Side-chain swaps in a minibinder against an MmcQ/YjbR family protein

The target was an MmcQ/YjbR family DNA-binding protein from the Terrabacteria group.

Target sequence: MSPSDRPSSPAVWARLRAICEALPGTTHKISHGELAWSVGEGRKARQFATTWDHHHDDRNGVLFAAPPGAQEQLVAGTPDHYFRPPYYGVRGWVGMYLDVADVDWDVVELHLGDAHQHTRG

Starting minibinder: QPDRWRRWVIFVLDYFAPNPEKLDDDRLKRIERILAKAMRAARKGGDDDFVAVLDSFKQQLEEVEARRR

The predicted pose of the binder on its target:
Amino acid sequence: MSPSDRPSSPAVWARLRAICEALPGTTHKISHGELAWSVGEGRKARQFATTWDHHHDDRNGVLFAAPPGAQEQLVAGTPDHYFRPPYYGVRGWVGMYLDVADVDWDVVELHLGDAHQHTRG
Amino acid sequence: QPDRWRRWVIFVLDYFAPNPEKLDDDRLKRIERILAKAMRAARKGGDDDFVAVLDSFKQQLEEVEARRR
Repeated sequence: MSPSDRPSSPAVWARLRAICEALPGTTHKISHGELAWSVGEGRKARQFATTWDHHHDDRNGVLFAAPPGAQEQLVAGTPDHYFRPPYYGVRGWVGMYLDVADVDWDVVELHLGDAHQHTRG
Repeated sequence: QPDRWRRWVIFVLDYFAPNPEKLDDDRLKRIERILAKAMRAARKGGDDDFVAVLDSFKQQLEEVEARRR
């Protein structure tokens, strides 16, 4: 039982919502069972984060937009915490695992704030 | 593993605070919270050498704050 030995998925998703939805101009939607957060509304909306819930493996995390070079730096620097997601990865997005003990939510807030700022332009 | 955790902490501090003098106040406070959590964990684990490393970084952040007041 992989997910039950780690931080609860509902609590993790609630924490992510709180962080993302406090960022100015953020909207959200559910797509294929995943929460996605964007800057702006409608056709002008630009995604900056989405949940990663058991897609590739039995892992949980968050995907976020990142500037050029950040993906390589994060994944190469600490691959225990970061990964290159499928599809989103070709755009330079980064995945961060959240199914580990002692998630540092200040680190998560820094990444999501940076992703929001990068995407807002 | 203690070595992987130490590398993670150092990586995070270097990634988000490569030049502490350029951090705005909100980011500085968040880096301080990350650092405080790491120092507490290092002390709990008896890792005195790593506590000393983190304390050196803490002193650097305090110097930046002092110049802003």

All structures, and the effect of every swap, came from computational prediction rather than measurement.

The first candidate made R4H, Y15I and F16E in the binder's first helix. Arg4 had formed a salt bridge with the target's Asp80, Tyr15 had rested on Gln73, Leu74 and His111, and Phe16 had covered Leu110 and His111. It ranked far worse than the start and could not be placed reliably on the target. Putting a carboxylate against Leu110 was one plausible cost.

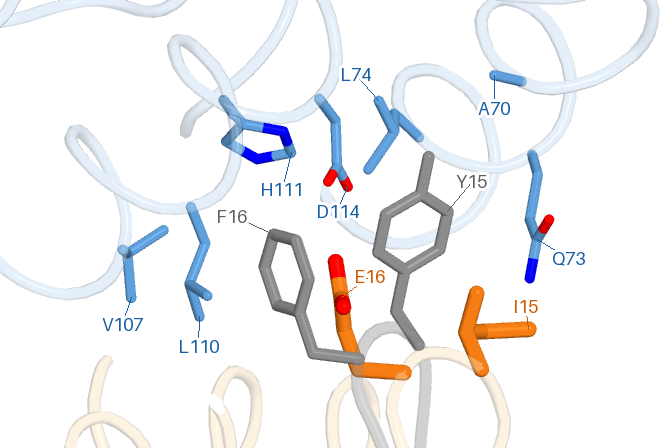
Y15I and F16E laid onto the starting pose near target Leu74, Leu110 and His111, with old side chains gray, new ones orange and target residues blue. These views use one predicted model apiece and draw its polar contacts as dashes; the text counts only contacts that most of the models share.

The start remained the working design and next received F11V, Y15L and I34V. Beside Tyr15, Phe11 had lain across the target's Gln73, Leu74, Gly77 and Thr78, while Ile34 in the second helix met Asp106 and Val107. The swaps were predicted to diminish binding greatly. Val34 kept both partners, but Val11 lost Gly77 and Leu15 reached only Ala70 and Leu74. The aliphatic replacements probably covered this helical surface less well than flat rings.

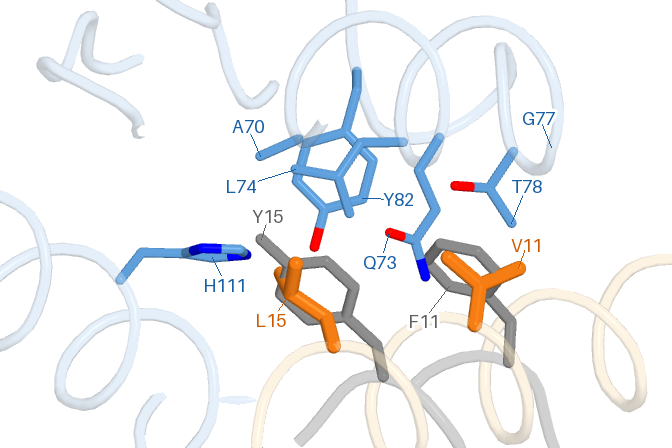
F11V and Y15L beside target Ala70, Gln73, Leu74, Gly77 and Thr78.

W8Y, F11V and Y15S changed those two rings along with Trp8, which had nestled among the target's Thr78, His81, Tyr82, Met96 and Val107. This candidate ranked much lower. Tyr8 retained His81, Tyr82 and Val107, Val11 lost Gln73, and Ser15 scarcely reached the target. Thinner packing along the first helix was the likely cause.

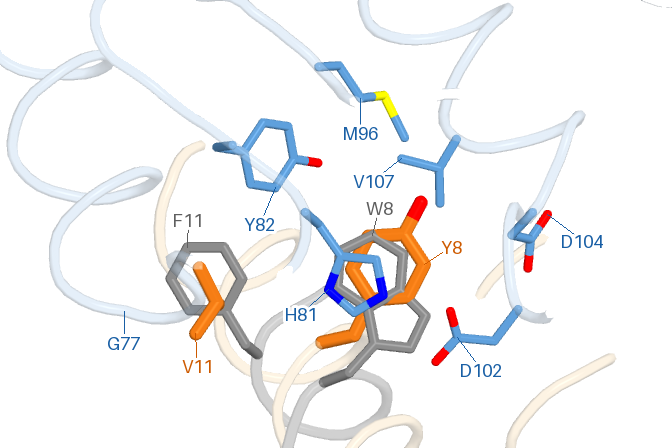
W8Y and F11V with target Gly77, His81, Tyr82 and Val107.

Y15F removed the hydroxyl from the ring lying on target Leu74, and came with R30T and R33M in the second helix. Both arginines had paired with the target's Asp106, and Arg30 also with Glu109. Predicted binding fell sharply. The binder shifted, Phe15 moved onto Gly69, Ala70 and Gln73, and those salt bridges vanished, as did one from binder Arg27 to Asp114. Neutral side chains presumably suited this acidic stretch poorly.

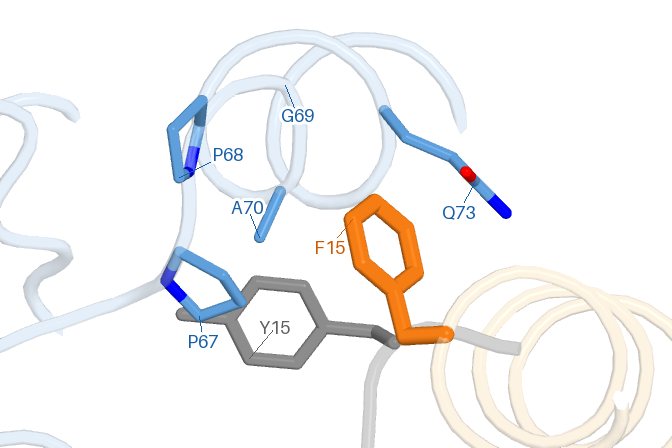
Y15F near target Gly69, Ala70 and Gln73, with the old binder laid onto the new pose.

Next came W8Q, F16W and R33K, at positions that had contacted the target's Tyr82 pocket, Leu110 and Asp106, respectively. The candidate ranked far below the working design. Lys33 preserved the salt bridge and Trp16 added Asp114, but Gln8 touched only Thr78. Leaving the pocket unfilled seemed the likeliest explanation.

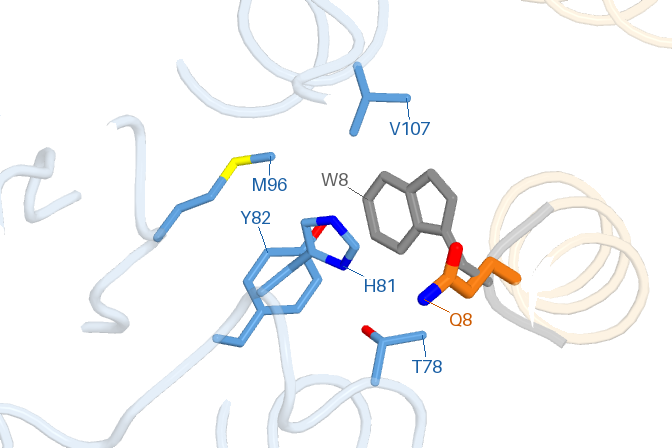
W8Q among target Thr78, His81, Tyr82, Met96 and Val107.

R4K, V12A and I31M followed. Arg4 had bridged to the target's Asp80, Val12 had sat against Val107, and Ile31 in the second helix had grazed Leu110. Together the swaps were predicted to diminish binding substantially. Lys4 kept the bridge and Met31 stayed marginal, whereas Ala12 nearly lost Val107. That small hydrophobic contact may have mattered considerably, although it was not tested alone.

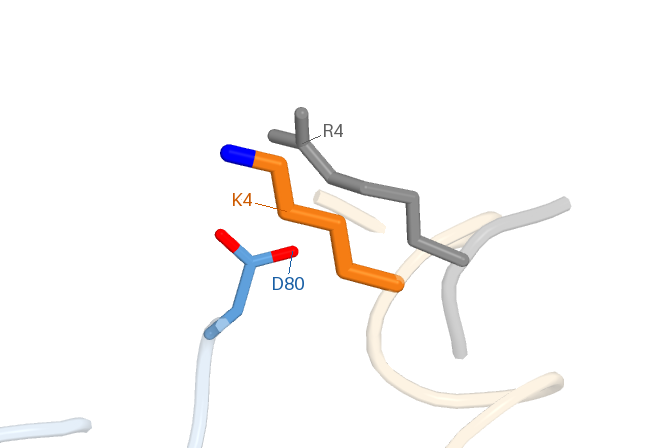
R4K opposite target Asp80.

Another candidate combined R7K, W8H and R27N. Arg7 had no lasting partner, Trp8 had occupied the target's Tyr82 pocket, and Arg27 in the second helix had leaned on Leu110 while pairing with Asp114. It ranked better and became the working design. His8 stayed against His81, Tyr82 and Val107 and hydrogen-bonded to Tyr82. Asn27 hydrogen-bonded to Gln117 and the Gly113 backbone, and binder Arg4 moved its salt bridge from Asp80 to Asp102. The new hydrogen bonds plausibly outweighed the lost contacts, though no single swap could be credited.

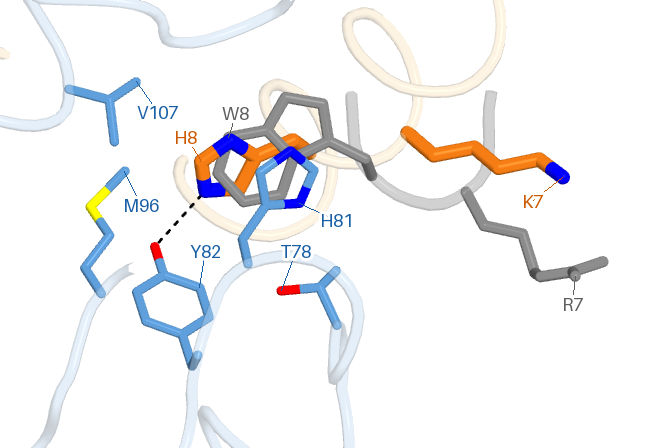
W8H and R7K with target His81, Tyr82 and Val107.

On this new background came F11W, F16R and N27V. Phe11 had covered the target's Leu74 and Gly77, Phe16 had met Leu110, His111 and Asp114, and Asn27 had bonded to Gly113 and Gln117. The result ranked far worse. Arg16 gained a salt bridge to Asp114, but Trp11 and Val27 made only glancing contact, and the binder's loop lost its backbone bonds to Gln117. The added charge pair apparently could not repay those losses.

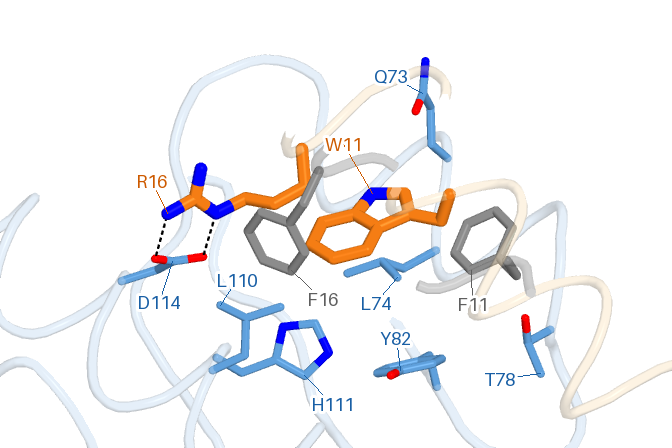
F11W and F16R near target Gln73, Leu74, Leu110 and Asp114.

Y15L, L23R and N27L altered a ring lying on the target's Ala70, Gln73 and Leu74, a loop leucine skimming Asp114 and Gln117, and the amide bonded to Gly113 and Gln117. This candidate ranked lower. Leu15 held only Leu74, and Arg23 remained peripheral. Leu27 fitted against Gly113, Asp114 and Gln117, but its side chain could not hydrogen-bond, which probably added to the cost of losing the ring.

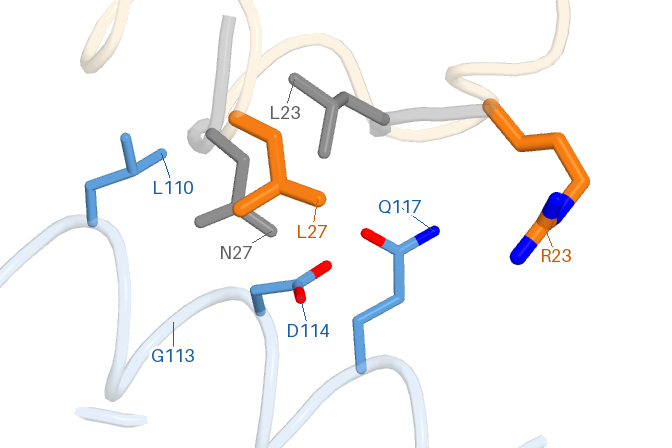
N27L and L23R beside target Gly113, Asp114 and Gln117.

D24H, N27S and R30K involved the same region. Loop residue Asp24 had bonded through its backbone to the target's Gln117, also a partner of Asn27, while Arg30 had paired with Glu109. Binding was predicted to diminish steeply. His24 and Lys30 stayed in contact without those polar links, Ser27 merely brushed Leu110, and binder Lys22 also let go of Gln117. The network seemed to need particular lengths and geometries, beyond polarity or charge alone.

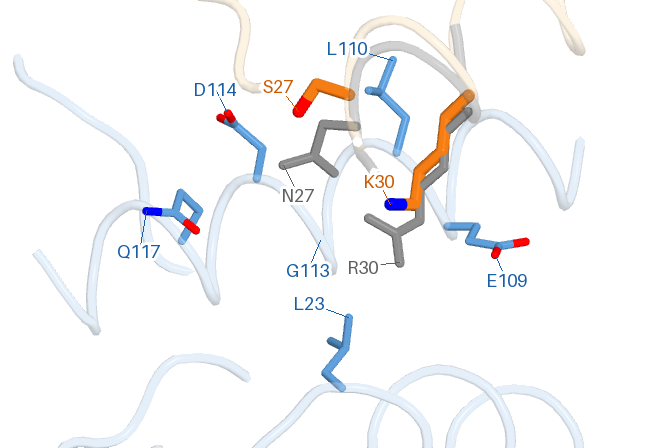
R30K and N27S with target Glu109, Leu110, Gly113 and Gln117.

The next swaps were W5F, R33K and I34V. Trp5 in the first helix had hydrogen-bonded to the target's Asp104, Arg33 had bridged to Asp106 and Glu109, and Ile34 had touched Asp106, Val107 and Leu110. The ranking was essentially unchanged, and the working design stayed. Phe5 lost the hydrogen bond, while Lys33 and Val34 kept their predecessors' contacts, suggesting that both positions tolerated conservative replacements.

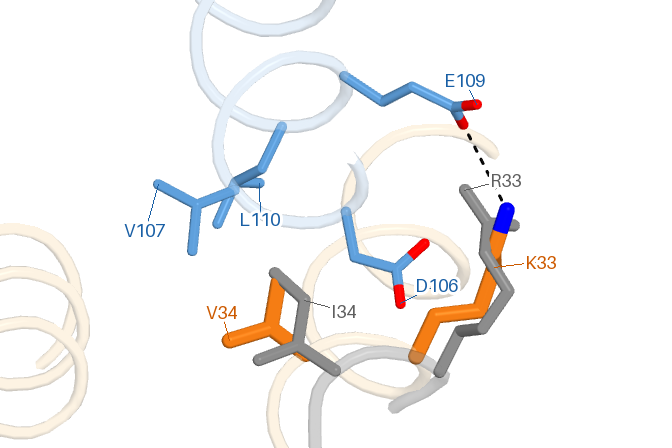
I34V and R33K against target Asp106, Val107, Glu109 and Leu110.

H8Y, Y15N and K37N replaced the histidine bonded to the target's Tyr82, the ring over Leu74, and a second-helix lysine paired with Asp104 and Asp106. The candidate ranked much worse, with no dependable binding arrangement to inspect. Disturbing the pocket, an aromatic contact and the salt bridges together may have left too little anchorage.

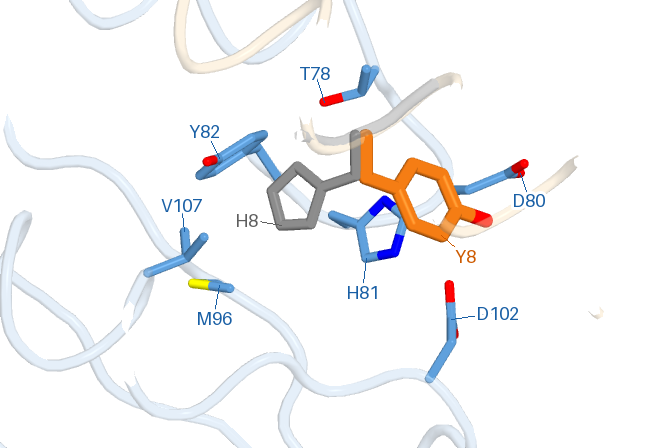
H8Y laid onto the working design's pose near target His81, Tyr82 and Val107.

F16M, L23V and N27D came next. Phe16 had covered the target's Leu110, His111 and Asp114, binder Leu23 had been marginal, and Asn27 had engaged Gly113 and Gln117. Predicted binding dropped markedly, and the binder's placement was uncertain. Aspartate lacks asparagine's hydrogen-bond donor and might have been repelled by Asp114, though the missing phenyl ring could also have contributed.

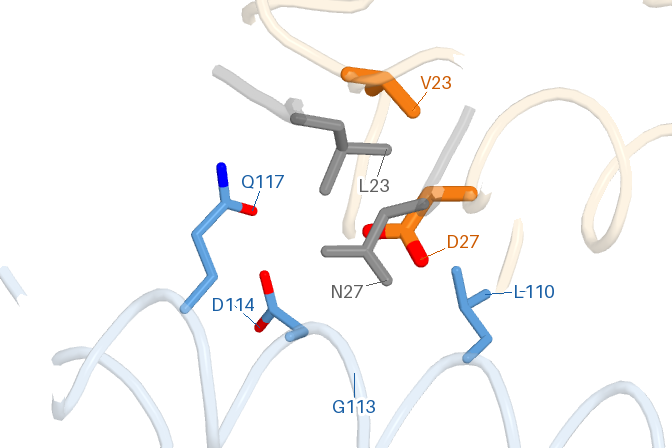
N27D and L23V with target Leu110, Gly113, Asp114 and Gln117.

Another candidate carried R4K, F16W and R33S. Arg4 had contacted the target's Asp80, His81 and Asp102, Phe16 the patch around His111, and Arg33 both Asp106 and Glu109. It ranked far lower. Lys4 reached only Asp80, Trp16 lost His111, Ser33 made no salt bridge, and binder Arg30 lost its bridge to Glu109. Poorer charge pairing was probably part of the reason.

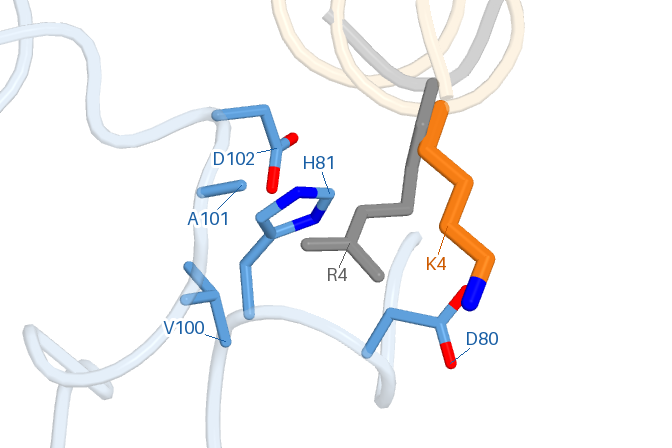
R4K near target Asp80, His81 and Asp102.

Q1E, K22H and R30N changed the binder's N-terminal residue, which had grazed the target's Asp102, a loop residue backbone-bonded to Gln117, and an arginine paired with Glu109. These swaps were predicted to diminish binding greatly. Contacts changed little, except that Asn30 could not form the salt bridge. All three swaps made the binder less positive, a likely handicap against this acidic surface.

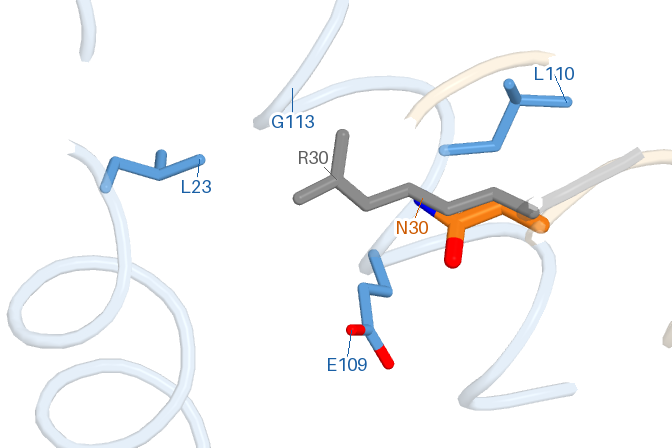
R30N beside target Glu109, Leu110 and Gly113.

H8F, F11Y and K37E followed. His8 had bonded to the target's Tyr82, Phe11 had lain over Gly77, and Lys37 had paired with Asp104 and Asp106. The candidate ranked far worse and gave no trustworthy pose. Repulsion between Glu37 and the two aspartates was a reasonable suspect, and Phe8 also lacked a ring nitrogen for hydrogen bonding.

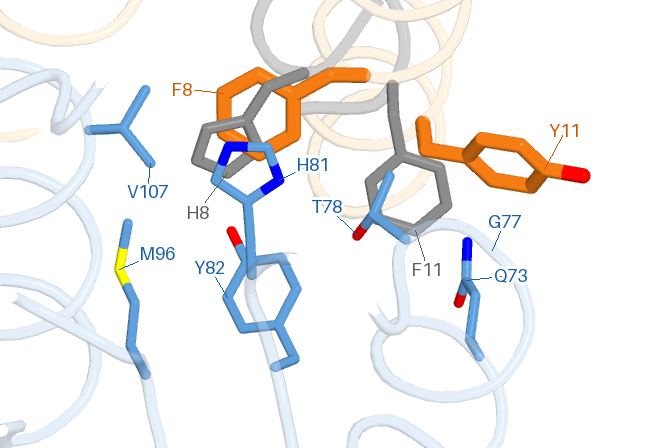
H8F and F11Y with target Gly77, Thr78, His81 and Tyr82.

H8W, I31L and I34V returned tryptophan to the pocket where histidine had bonded to the target's Tyr82, and altered two isoleucines touching Leu110. This candidate ranked higher and became the working design. Trp8 kept the Tyr82 hydrogen bond and the packing on His81 and Val107, while extending to Asp102, Val103 and Asp104. Leu31 and Val34 retained the old partners. The indole's combination of a broad surface and a donor nitrogen plausibly helped, although its effect was not separated from the other swaps.

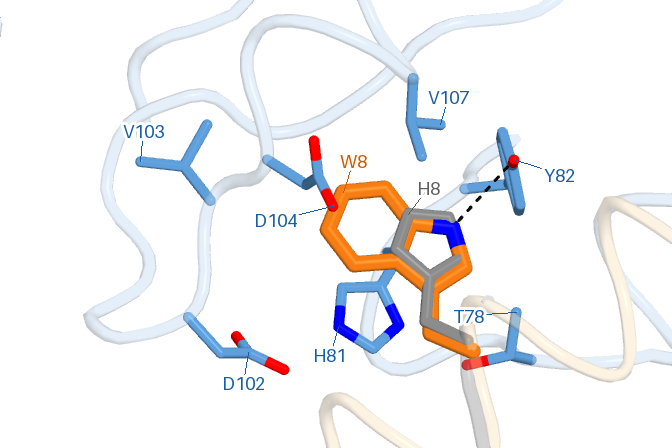
H8W among target His81, Tyr82, Asp102, Val103, Asp104 and Val107.

That design then received W5R, K22Y and L23H. Trp5 had engaged the target's Asp102 and Asp104, the Lys22 backbone had bonded to Gln117, and binder Leu23 had made only faint contact. The candidate ranked much lower. Arg5 formed a salt bridge with Asp104, and Tyr22 settled against Pro67 and Asp114. However, the loop's backbone bonds to Gln117 disappeared, along with a bridge from binder Asp24 to Arg120, probably outweighing those gains.

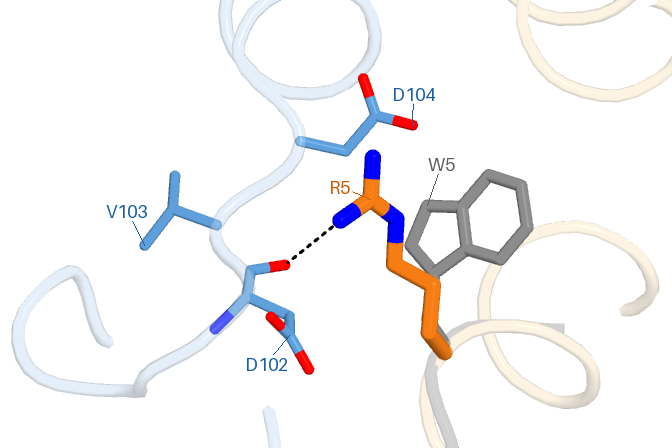
W5R beside target Asp102, Val103 and Asp104.

The best design overall came from the H8W, I31L and I34V candidate. It ranked better than the start, had a confidently predicted interface, and differed from the start by R7K, R27N, I31L and I34V.

Final sequence: QPDRWRKWVIFVLDYFAPNPEKLDDDNLKRLERVLAKAMRAARKGGDDDFVAVLDSFKQQLEEVEARRR

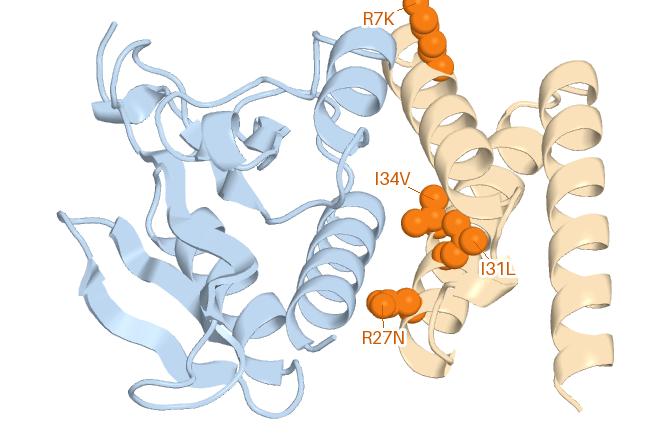
The final complex, with the target pale blue, the binder pale orange and side chains that differ from the start as orange spheres.

Because the swaps came in groups, preferences at single positions remained inferences. On the binder's first helix, the predictions favored a ring at position 8 able to hydrogen-bond to the target's Tyr82, either tryptophan or histidine. They also favored Phe11 and Tyr15 over the target's Leu74 region, Val12 against Val107, and Phe16 on Leu110 and His111. Aliphatic side chains at binder positions 31 and 34 completed this hydrophobic center.

Around it, the predictions favored positive charge at binder positions 4, 30, 33 and 37, facing the target's Asp102, Asp104, Asp106 and Glu109. They also favored asparagine at position 27 for hydrogen bonds to the target's Gly113 and Gln117, with a loop whose backbone could reach Gln117 too. Conservative changes at binder positions 5, 33 and 34 appeared tolerable. The changes to avoid, by these predictions, were replacing the rings at 11, 15 and 16, shrinking Val12, disrupting the Gln117 network, and neutralizing or reversing the charges facing the target's acidic residues.